User: The target is a YCII-related domain-containing protein from core chlorophytes.

Target sequence: MASAAAAPPPTKYFLLEYKYVPDILEKRGPFRAAHIEGAKKQAEAGKMVLGGAFGESPEGALFVFRDTTAEEVEKFVQADPYVQNGLVPSWKIKPYAVVVGPHA

Starting minibinder: GLEEFKKKVPKWSLEALVGYFADAVLDLRYSISEKIRKAAVERIKALIEYAKDRPELRRRQLAYAEKMLRELGPEKGAFVIEYIRLLQ

Computed backbone of the complex, before any changes:
Amino acid sequence: MASAAAAPPPTKYFLLEYKYVPDILEKRGPFRAAHIEGAKKQAEAGKMVLGGAFGESPEGALFVFRDTTAEEVEKFVQADPYVQNGLVPSWKIKPYAVVVGPHA
Amino acid sequence: GLEEFKKKVPKWSLEALVGYFADAVLDLRYSISEKIRKAAVERIKALIEYAKDRPELRRRQLAYAEKMLRELGPEKGAFVIEYIRLLQ
């Protein structure tokens, strides 16, 4: 038999989407530095490839996690001072297939 | 606006003031809204003025600006150099 090994499974990615409260700009100041430091730690560990806010107000945030599990993404959410202080009334975690781009 | 922000400044704790300074610096660097970026400049200036006779607040503001310069590097972080000068 030439090789018993199949192709390695693709790296697991997750999308995390936050929806922010409408008055996020007025409320986030005390928490923003720690929120960003938490995201930077994930990026430094190779676990987050993109993170940012969307919409002009902003409306929410989108994070792309890499090489991780839904459980680890949930831990990030629960540790986030934005979530702990009620700035994120809802969030979604979705498995994500990367087909194009530098991580494909 | 700015006047409402200035009225709140004396009411905030040291930690809240440090937080709102960091928030304004981050908005100036990252917000996609020109309106928010312009407001951030004015908020940074107001917070620096408030800190001029408050040494611990001034030290915390300087430390954050220096951190941003280190993390972003000399090109992307250049915008904080003026604020560092004002805080020294």

Advisor: All structures and binding effects here are predicted by a model, and none is an experimental finding.

User: What do p.Leu17Ala and p.Tyr20Trp do to the binder?

Advisor: Both lie in helix 2. Leu17 makes no steady target contact, while Tyr20 rests on target Gly29 and Pro30 and hydrogen-bonds to the Glu26 backbone. Predicted affinity rises sharply, making this design the parent for further changes. Trp20 loses the hydrogen bond but covers target Glu26, Lys27, Gly29 and Pro30. Its broader ring probably suits this surface, though Ala17 could contribute without touching the target.

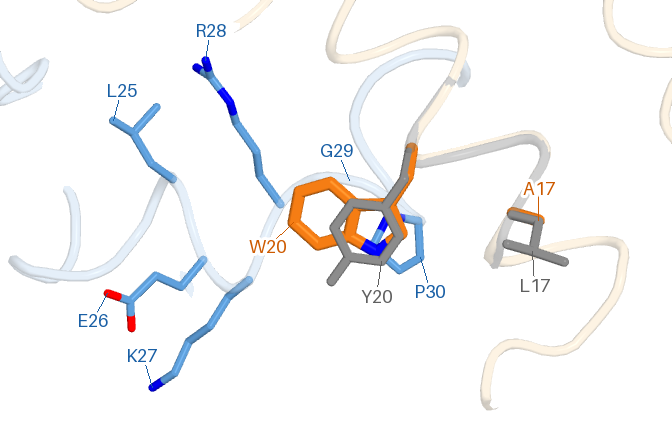
Binder p.Tyr20Trp and p.Leu17Ala with target Leu25 to Pro30; old side chains are gray, new ones orange and target residues blue. The close-ups each come from a single predicted structure, whose polar contacts are dashed; some don't hold up in repeat predictions, and the text doesn't count them.

User: What about p.Ala22Trp, p.Ile32Thr and p.Glu71Gln?

Advisor: Ala22 in helix 2 grazes target Ala33, loop residue Ile32 leans on target Glu56, and Glu71 in helix 4 forms a salt bridge with target Lys40, near Glu37. The combination is predicted to be strongly deleterious, so the parent stays. The binder cannot be placed reliably, leaving crowding by tryptophan or the lost charge pair as guesses.

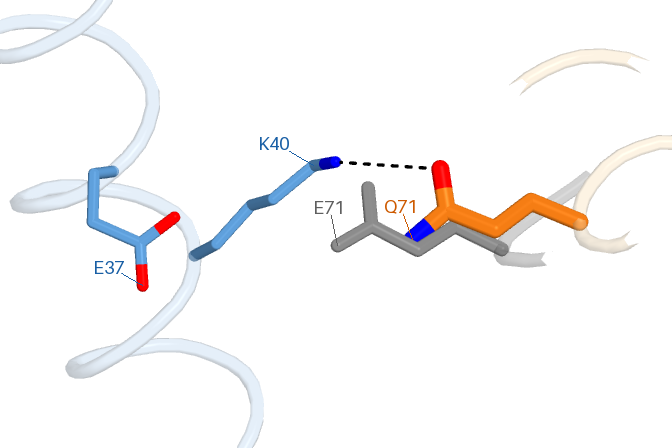
Binder p.Glu71Gln beside target Glu37 and Lys40.

User: And p.Asp23Asn with p.Glu82Pro?

Advisor: Asp23 in helix 2 forms salt bridges with target Arg28 and Arg32 and touches Gly29; Glu82 in helix 5 is off the interface. The pair is predicted to be about neutral and is not kept. Asn23 hydrogen-bonds to the same arginines, suggesting that charge is dispensable here, although proline could have its own effect on the fold.

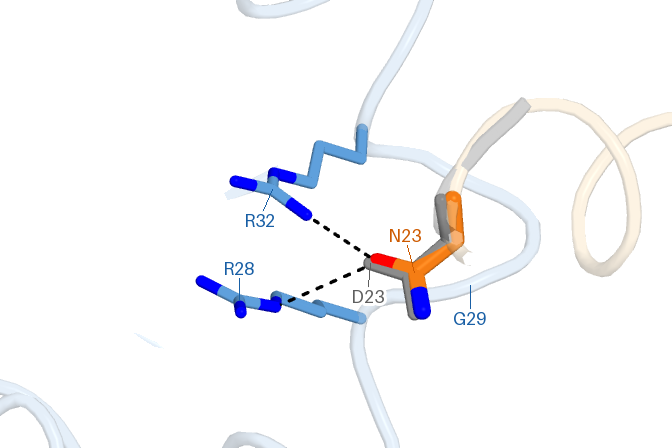
Binder p.Asp23Asn with target Arg28, Gly29 and Arg32.

User: How do p.Asp23Glu, p.Leu26Phe and p.Asp27Ser fare?

Advisor: Along helix 2, both aspartates pair with target Arg28 and Arg32, and Leu26 lies against the latter. This design is far less likely to bind, by the model, and is dropped. Glu23 keeps the salt bridges and Phe26 additionally reaches target Ile36, but Ser27 offers the arginines only hydrogen bonds. Losing that charge may be costly, as may the added bulk nearby.

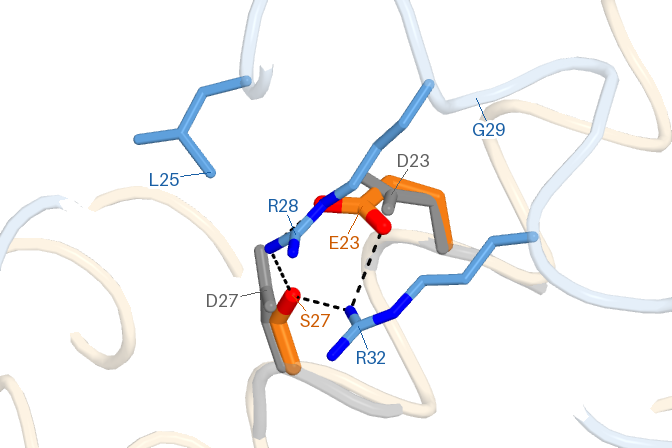
Binder p.Asp23Glu and p.Asp27Ser facing target Arg28 and Arg32.

User: What happens with p.Ala22Met and p.Asp27Glu?

Advisor: Ala22 only brushes target Ala33, and Asp27 bridges the target arginines. The changes are predicted to destabilize the complex greatly, so the parent stands. Yet Glu27 retains the bridges, Met22 settles on target Ala33, and binder Leu26 gains target Ile36. These contacts do not explain the loss.

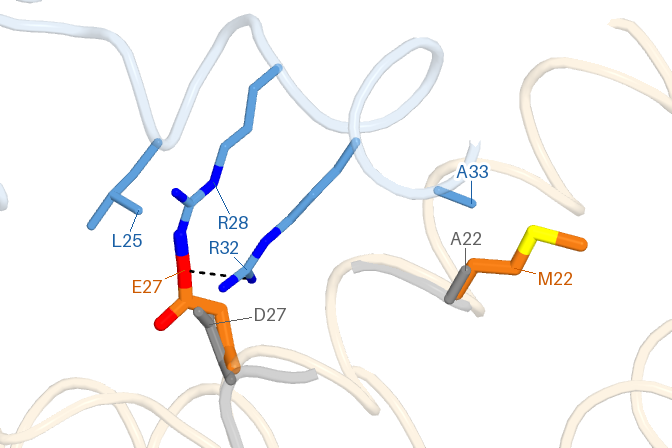
Binder p.Asp27Glu and p.Ala22Met with target Arg28, Arg32 and Ala33.

User: What of p.Leu26Ile and p.Lys67Tyr?

Advisor: Leu26 touches target Arg32, while Lys67 in helix 4 forms a salt bridge with target Glu37, close to the like-charged Lys40. Predicted affinity falls, and neither change is kept. Ile26 still meets target Arg32, Tyr67 hydrogen-bonds to target Glu37 and Lys40, and binder Glu71 is no longer near Glu37. Hydrogen bonds may be a poor substitute for the charge pair, though isoleucine also suits helices less than leucine does.

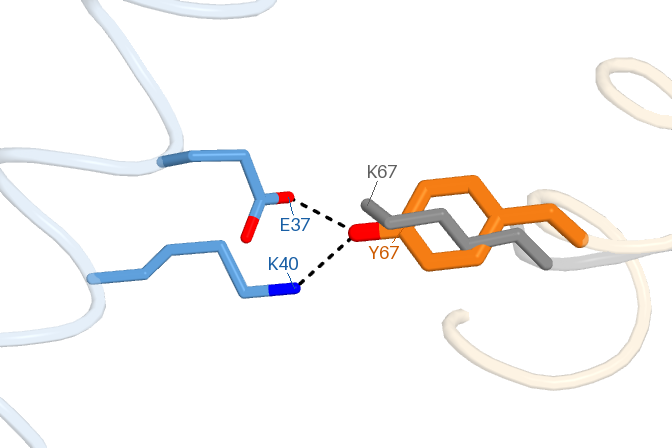
Binder p.Lys67Tyr beside target Glu37 and Lys40.

User: Suppose the changes are p.Gly19Ser, p.Ser33Tyr and p.Lys67Thr?

Advisor: Gly19 in helix 2 skims target Gly29 and Pro30, loop residue Ser33 grazes target Glu56, and Lys67 pairs with target Glu37. The set is predicted to be deleterious and is discarded. Ser19 now rests on target Pro30, Tyr33 on target Gly55 and Glu56, and Leu26 on target Ile36. However, Thr67 has no steady partner, binder Ile36 leaves target Leu25, and Asp23 loses its packing against target Arg32. Those losses plausibly outweigh the gains.

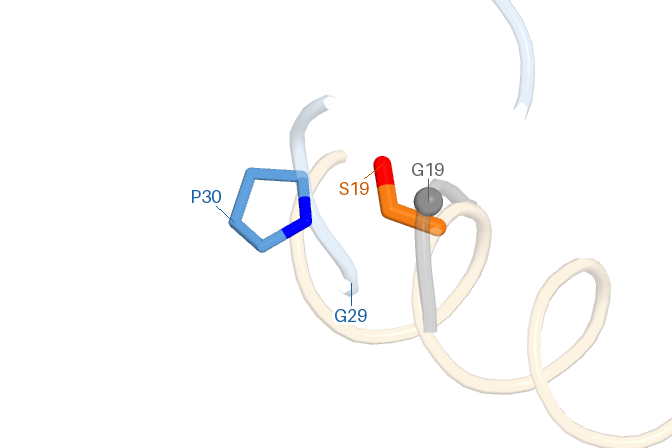
Binder p.Gly19Ser next to target Gly29 and Pro30.

User: What about p.Asp23Asn with p.Ala24Gly?

Advisor: Asp23 pairs with target Arg28 and Arg32, and its helix neighbor Ala24 has no lasting target contact. The changes are predicted to stabilize the complex, and this design becomes the parent. Asn23 again hydrogen-bonds to the arginines, keeping the backbone hydrogen bond with Arg32, while Gly24 stays off the target. Contacts alone do not explain the difference from the earlier Asn23 design: Gly24 may help, or Pro82 may have masked a benefit.

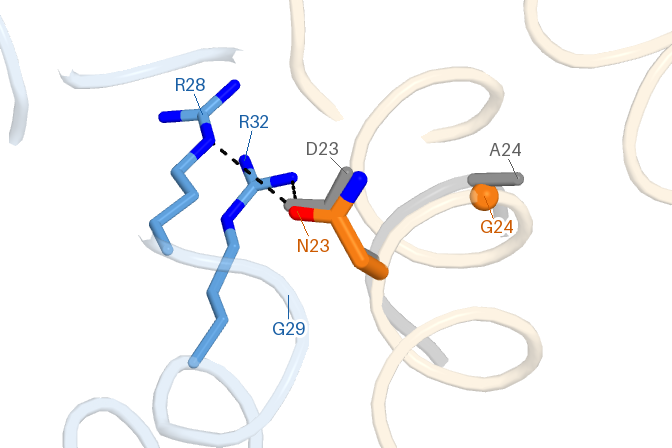
Binder p.Asp23Asn and p.Ala24Gly with target Arg28, Gly29 and Arg32.

User: And p.Ala16Asp, p.Val25Ile and p.Val80Ala?

Advisor: Ala16 in helix 2 just reaches target Pro30; Val25 in that helix and Val80 in helix 5 are outside the interface. By the model, this design is less likely to bind, so the parent remains. Asp16 sits against target Pro30, and the other two still lack target contacts. Disturbed packing within the binder is one possible cause.

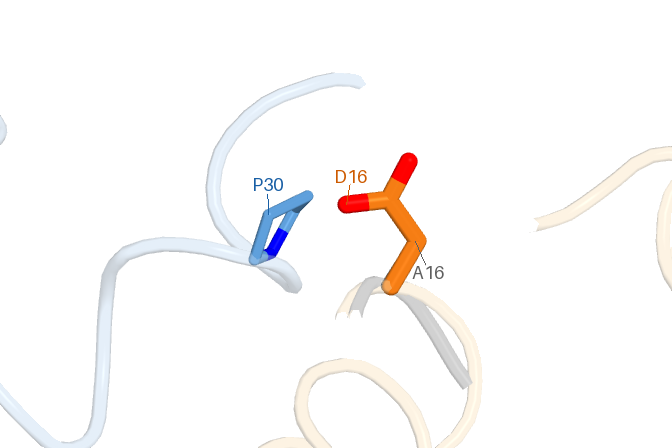
Binder p.Ala16Asp beside target Pro30.

User: What do p.Ala16Gly, p.Asn23His and p.Lys67Arg do?

Advisor: Ala16 brushes target Pro30, Asn23 hydrogen-bonds to the target arginines, and Lys67 pairs with target Glu37. Predicted affinity falls steeply, and the design is set aside. No trustworthy bound arrangement emerges. Histidine might fit poorly against the arginines, or glycine might loosen helix 2, but no change can be singled out.

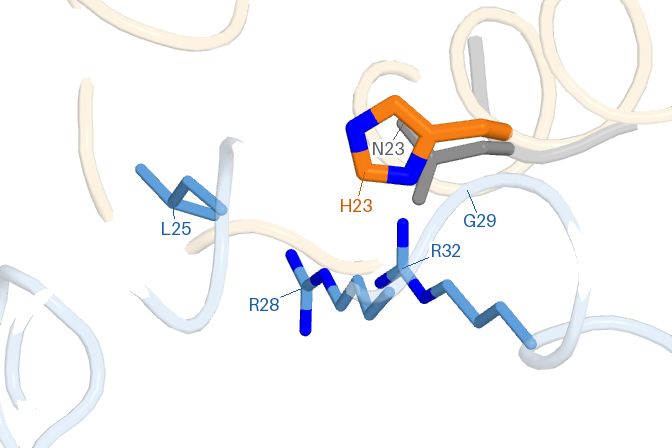
Binder p.Asn23His with target Arg28, Gly29 and Arg32.

User: How about p.Ser33His and p.Ile36Lys?

Advisor: Ser33 lightly touches target Glu56, and binder Ile36 in helix 3 lies against target Leu25. The pair is predicted to be highly deleterious and is not carried forward. His33 leans on target Glu56, while Lys36 abandons Leu25 to hydrogen-bond with the target backbone at Glu56 and Ser57. Trading a hydrophobic contact for polar bonds that compete with water may account for this.

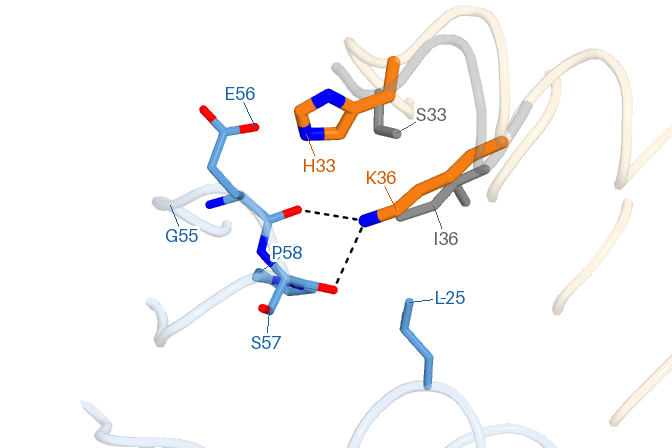
Binder p.Ile36Lys and p.Ser33His with target Leu25, Glu56 and Ser57.

User: What comes of p.Ala16Asp, p.Leu72Ala and p.Tyr83Phe?

Advisor: Ala16 grazes target Pro30, while Leu72 in helix 4 and Tyr83 in helix 5 have no steady target partner. The set is predicted to be beneficial and gives the new parent. Asp16 rests on target Pro30, and Ala72 and Phe83 remain off the interface. Because Asp16 makes the same contact in a losing design, the accompanying changes probably matter, perhaps through the binder's fold.

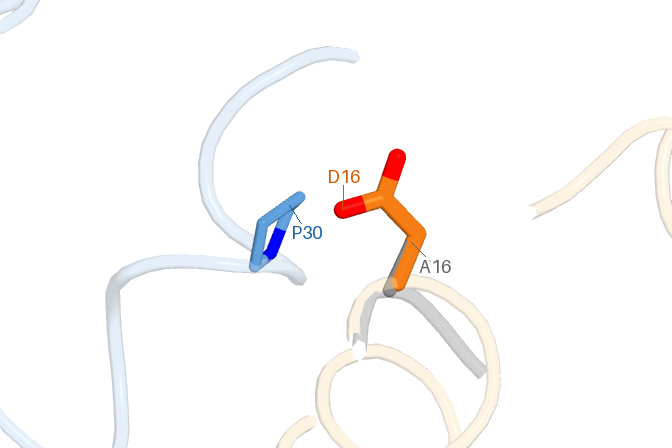
Binder p.Ala16Asp next to target Pro30.

User: And p.Trp20Tyr with p.Asn23Asp?

Advisor: Trp20 spans target Glu26, Lys27, Gly29 and Pro30, and Asn23 hydrogen-bonds to the target arginines. Before those, take p.Asp27Glu with p.Ser33Glu, made from the same parent. Asp27 bridges target Arg28 and Arg32, and Ser33 skims target Glu56. That design is much less likely to bind, by the model, and is dropped. Its placement is too uncertain to read contacts. Glu33 might repel target Glu56, and a second loss involving Glu27 hints that length matters there.

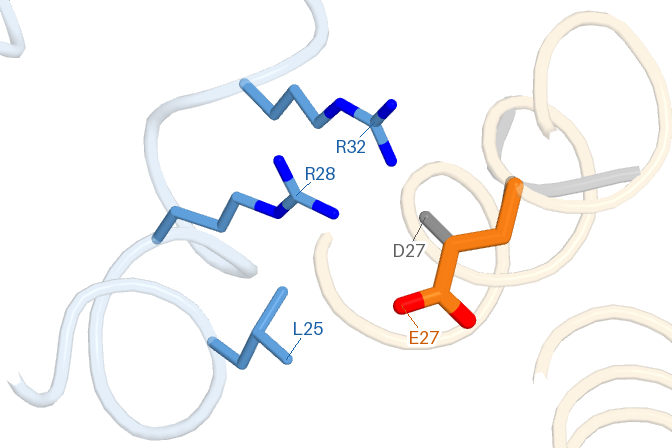
Binder p.Asp27Glu, overlaid on the parent's pose, with target Leu25, Arg28 and Arg32.

User: Then how do p.Trp20Tyr and p.Asn23Asp fare?

Advisor: They replace the ring covering target Glu26, Lys27, Gly29 and Pro30 and the amide facing the target arginines. Together they are predicted to destabilize the complex severely, so the parent holds. Tyr20 regains its hydrogen bond to target Glu26 and Asp23 its salt bridges, but packing against target Glu26 and Lys27 disappears. Binder Leu26 also loses target Ala33, and Lys67 nears target Lys40. The smaller ring is a plausible cause, though it is not isolated.

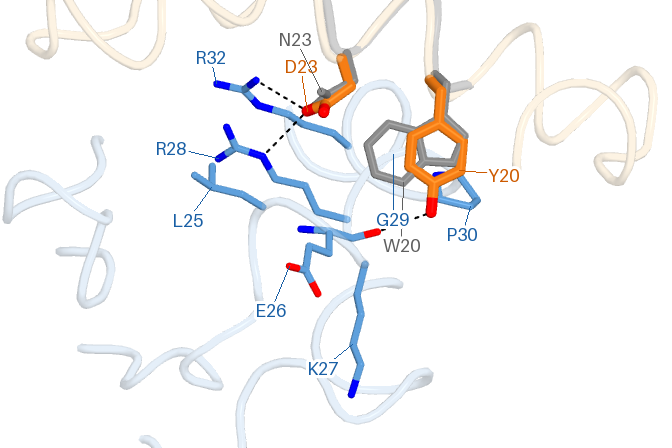
Binder p.Trp20Tyr and p.Asn23Asp with target Leu25 to Pro30 and Arg32.

User: What about p.Asp16Ser, p.Leu26Tyr and p.Asp27Asn?

Advisor: Asp16 touches target Pro30, Leu26 in this parent nestles among target Arg32, Ala33 and Ile36, and Asp27 pairs with the target arginines. Predicted affinity falls a long way, and the parent is retained. There is no dependable bound structure, but removing the charge at 27 and enlarging 26 are reasonable suspects.

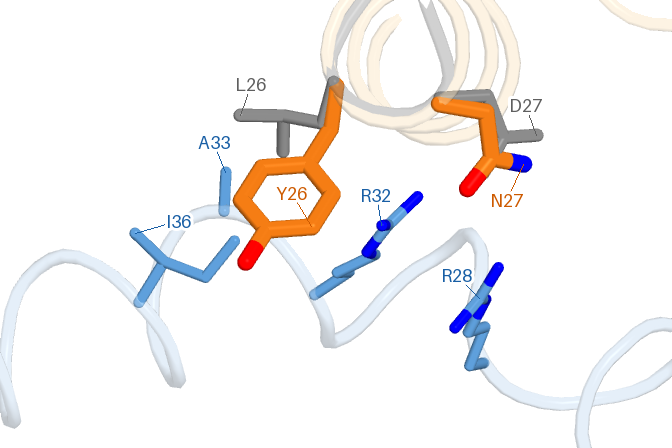
Binder p.Leu26Tyr and p.Asp27Asn, overlaid on the parent's pose, with target Arg28, Arg32, Ala33 and Ile36.

User: What happens with p.Asp16Ala, p.Trp20Tyr and p.Ala72Leu?

Advisor: Asp16 meets target Pro30, Trp20 covers target Glu26, Lys27, Gly29 and Pro30, and Ala72 is off the interface. These reversions are predicted to be strongly deleterious and are not kept. Ala16 and Leu72 make no steady target contact, Tyr20 holds only target Gly29 and Pro30, and binder Lys67 again approaches target Lys40. Both designs restoring Tyr20 lose heavily, which supports a role for tryptophan without proving it.

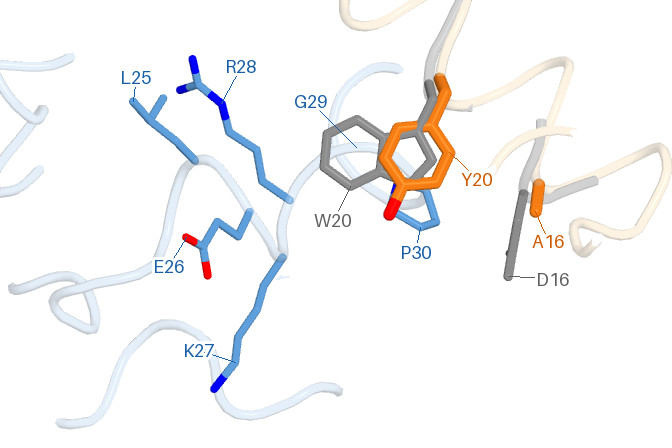
Binder p.Trp20Tyr and p.Asp16Ala with target Leu25 to Pro30.

User: Which design is best overall?

Advisor: The current parent, carrying p.Ala16Asp, p.Leu17Ala, p.Tyr20Trp, p.Asp23Asn, p.Ala24Gly, p.Leu72Ala and p.Tyr83Phe. Its interface is confidently modelled, and its predicted affinity is far above the starting binder's.

Final sequence: GLEEFKKKVPKWSLEDAVGWFANGVLDLRYSISEKIRKAAVERIKALIEYAKDRPELRRRQLAYAEKMLREAGPEKGAFVIEFIRLLQ

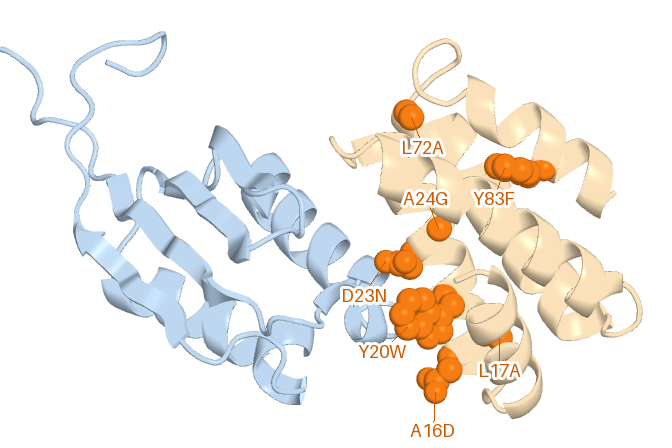
The final complex, with the target pale blue, the binder pale orange and side chains that differ from the start as orange spheres.

User: What does this target want from a binder?

Advisor: The predictions favor an interface carried by binder helix 2: a broad aromatic ring at 20 over target Glu26, Lys27, Gly29 and Pro30, a compact hydrogen-bonding residue at 23 and aspartate at 27 for target Arg28 and Arg32, and leucine at 26 against target Arg32, Ala33 and Ile36. Around this, they favor a hydrophobic residue at binder 36 for target Leu25, with binder Lys67 and Glu71 opposite target Glu37 and Lys40. Binder Asp16 fits beside target Pro30, though its own benefit is uncertain.

They disfavor designs that lengthen or neutralize binder Asp27, enlarge 22, 23, 26 or 33, put a charge at 36, or replace Lys67 or Glu71. Since the changes come in groups, these preferences are inferences, but added contacts repeatedly fail to rescue designs that disturb the charge pairs at 27 and 67.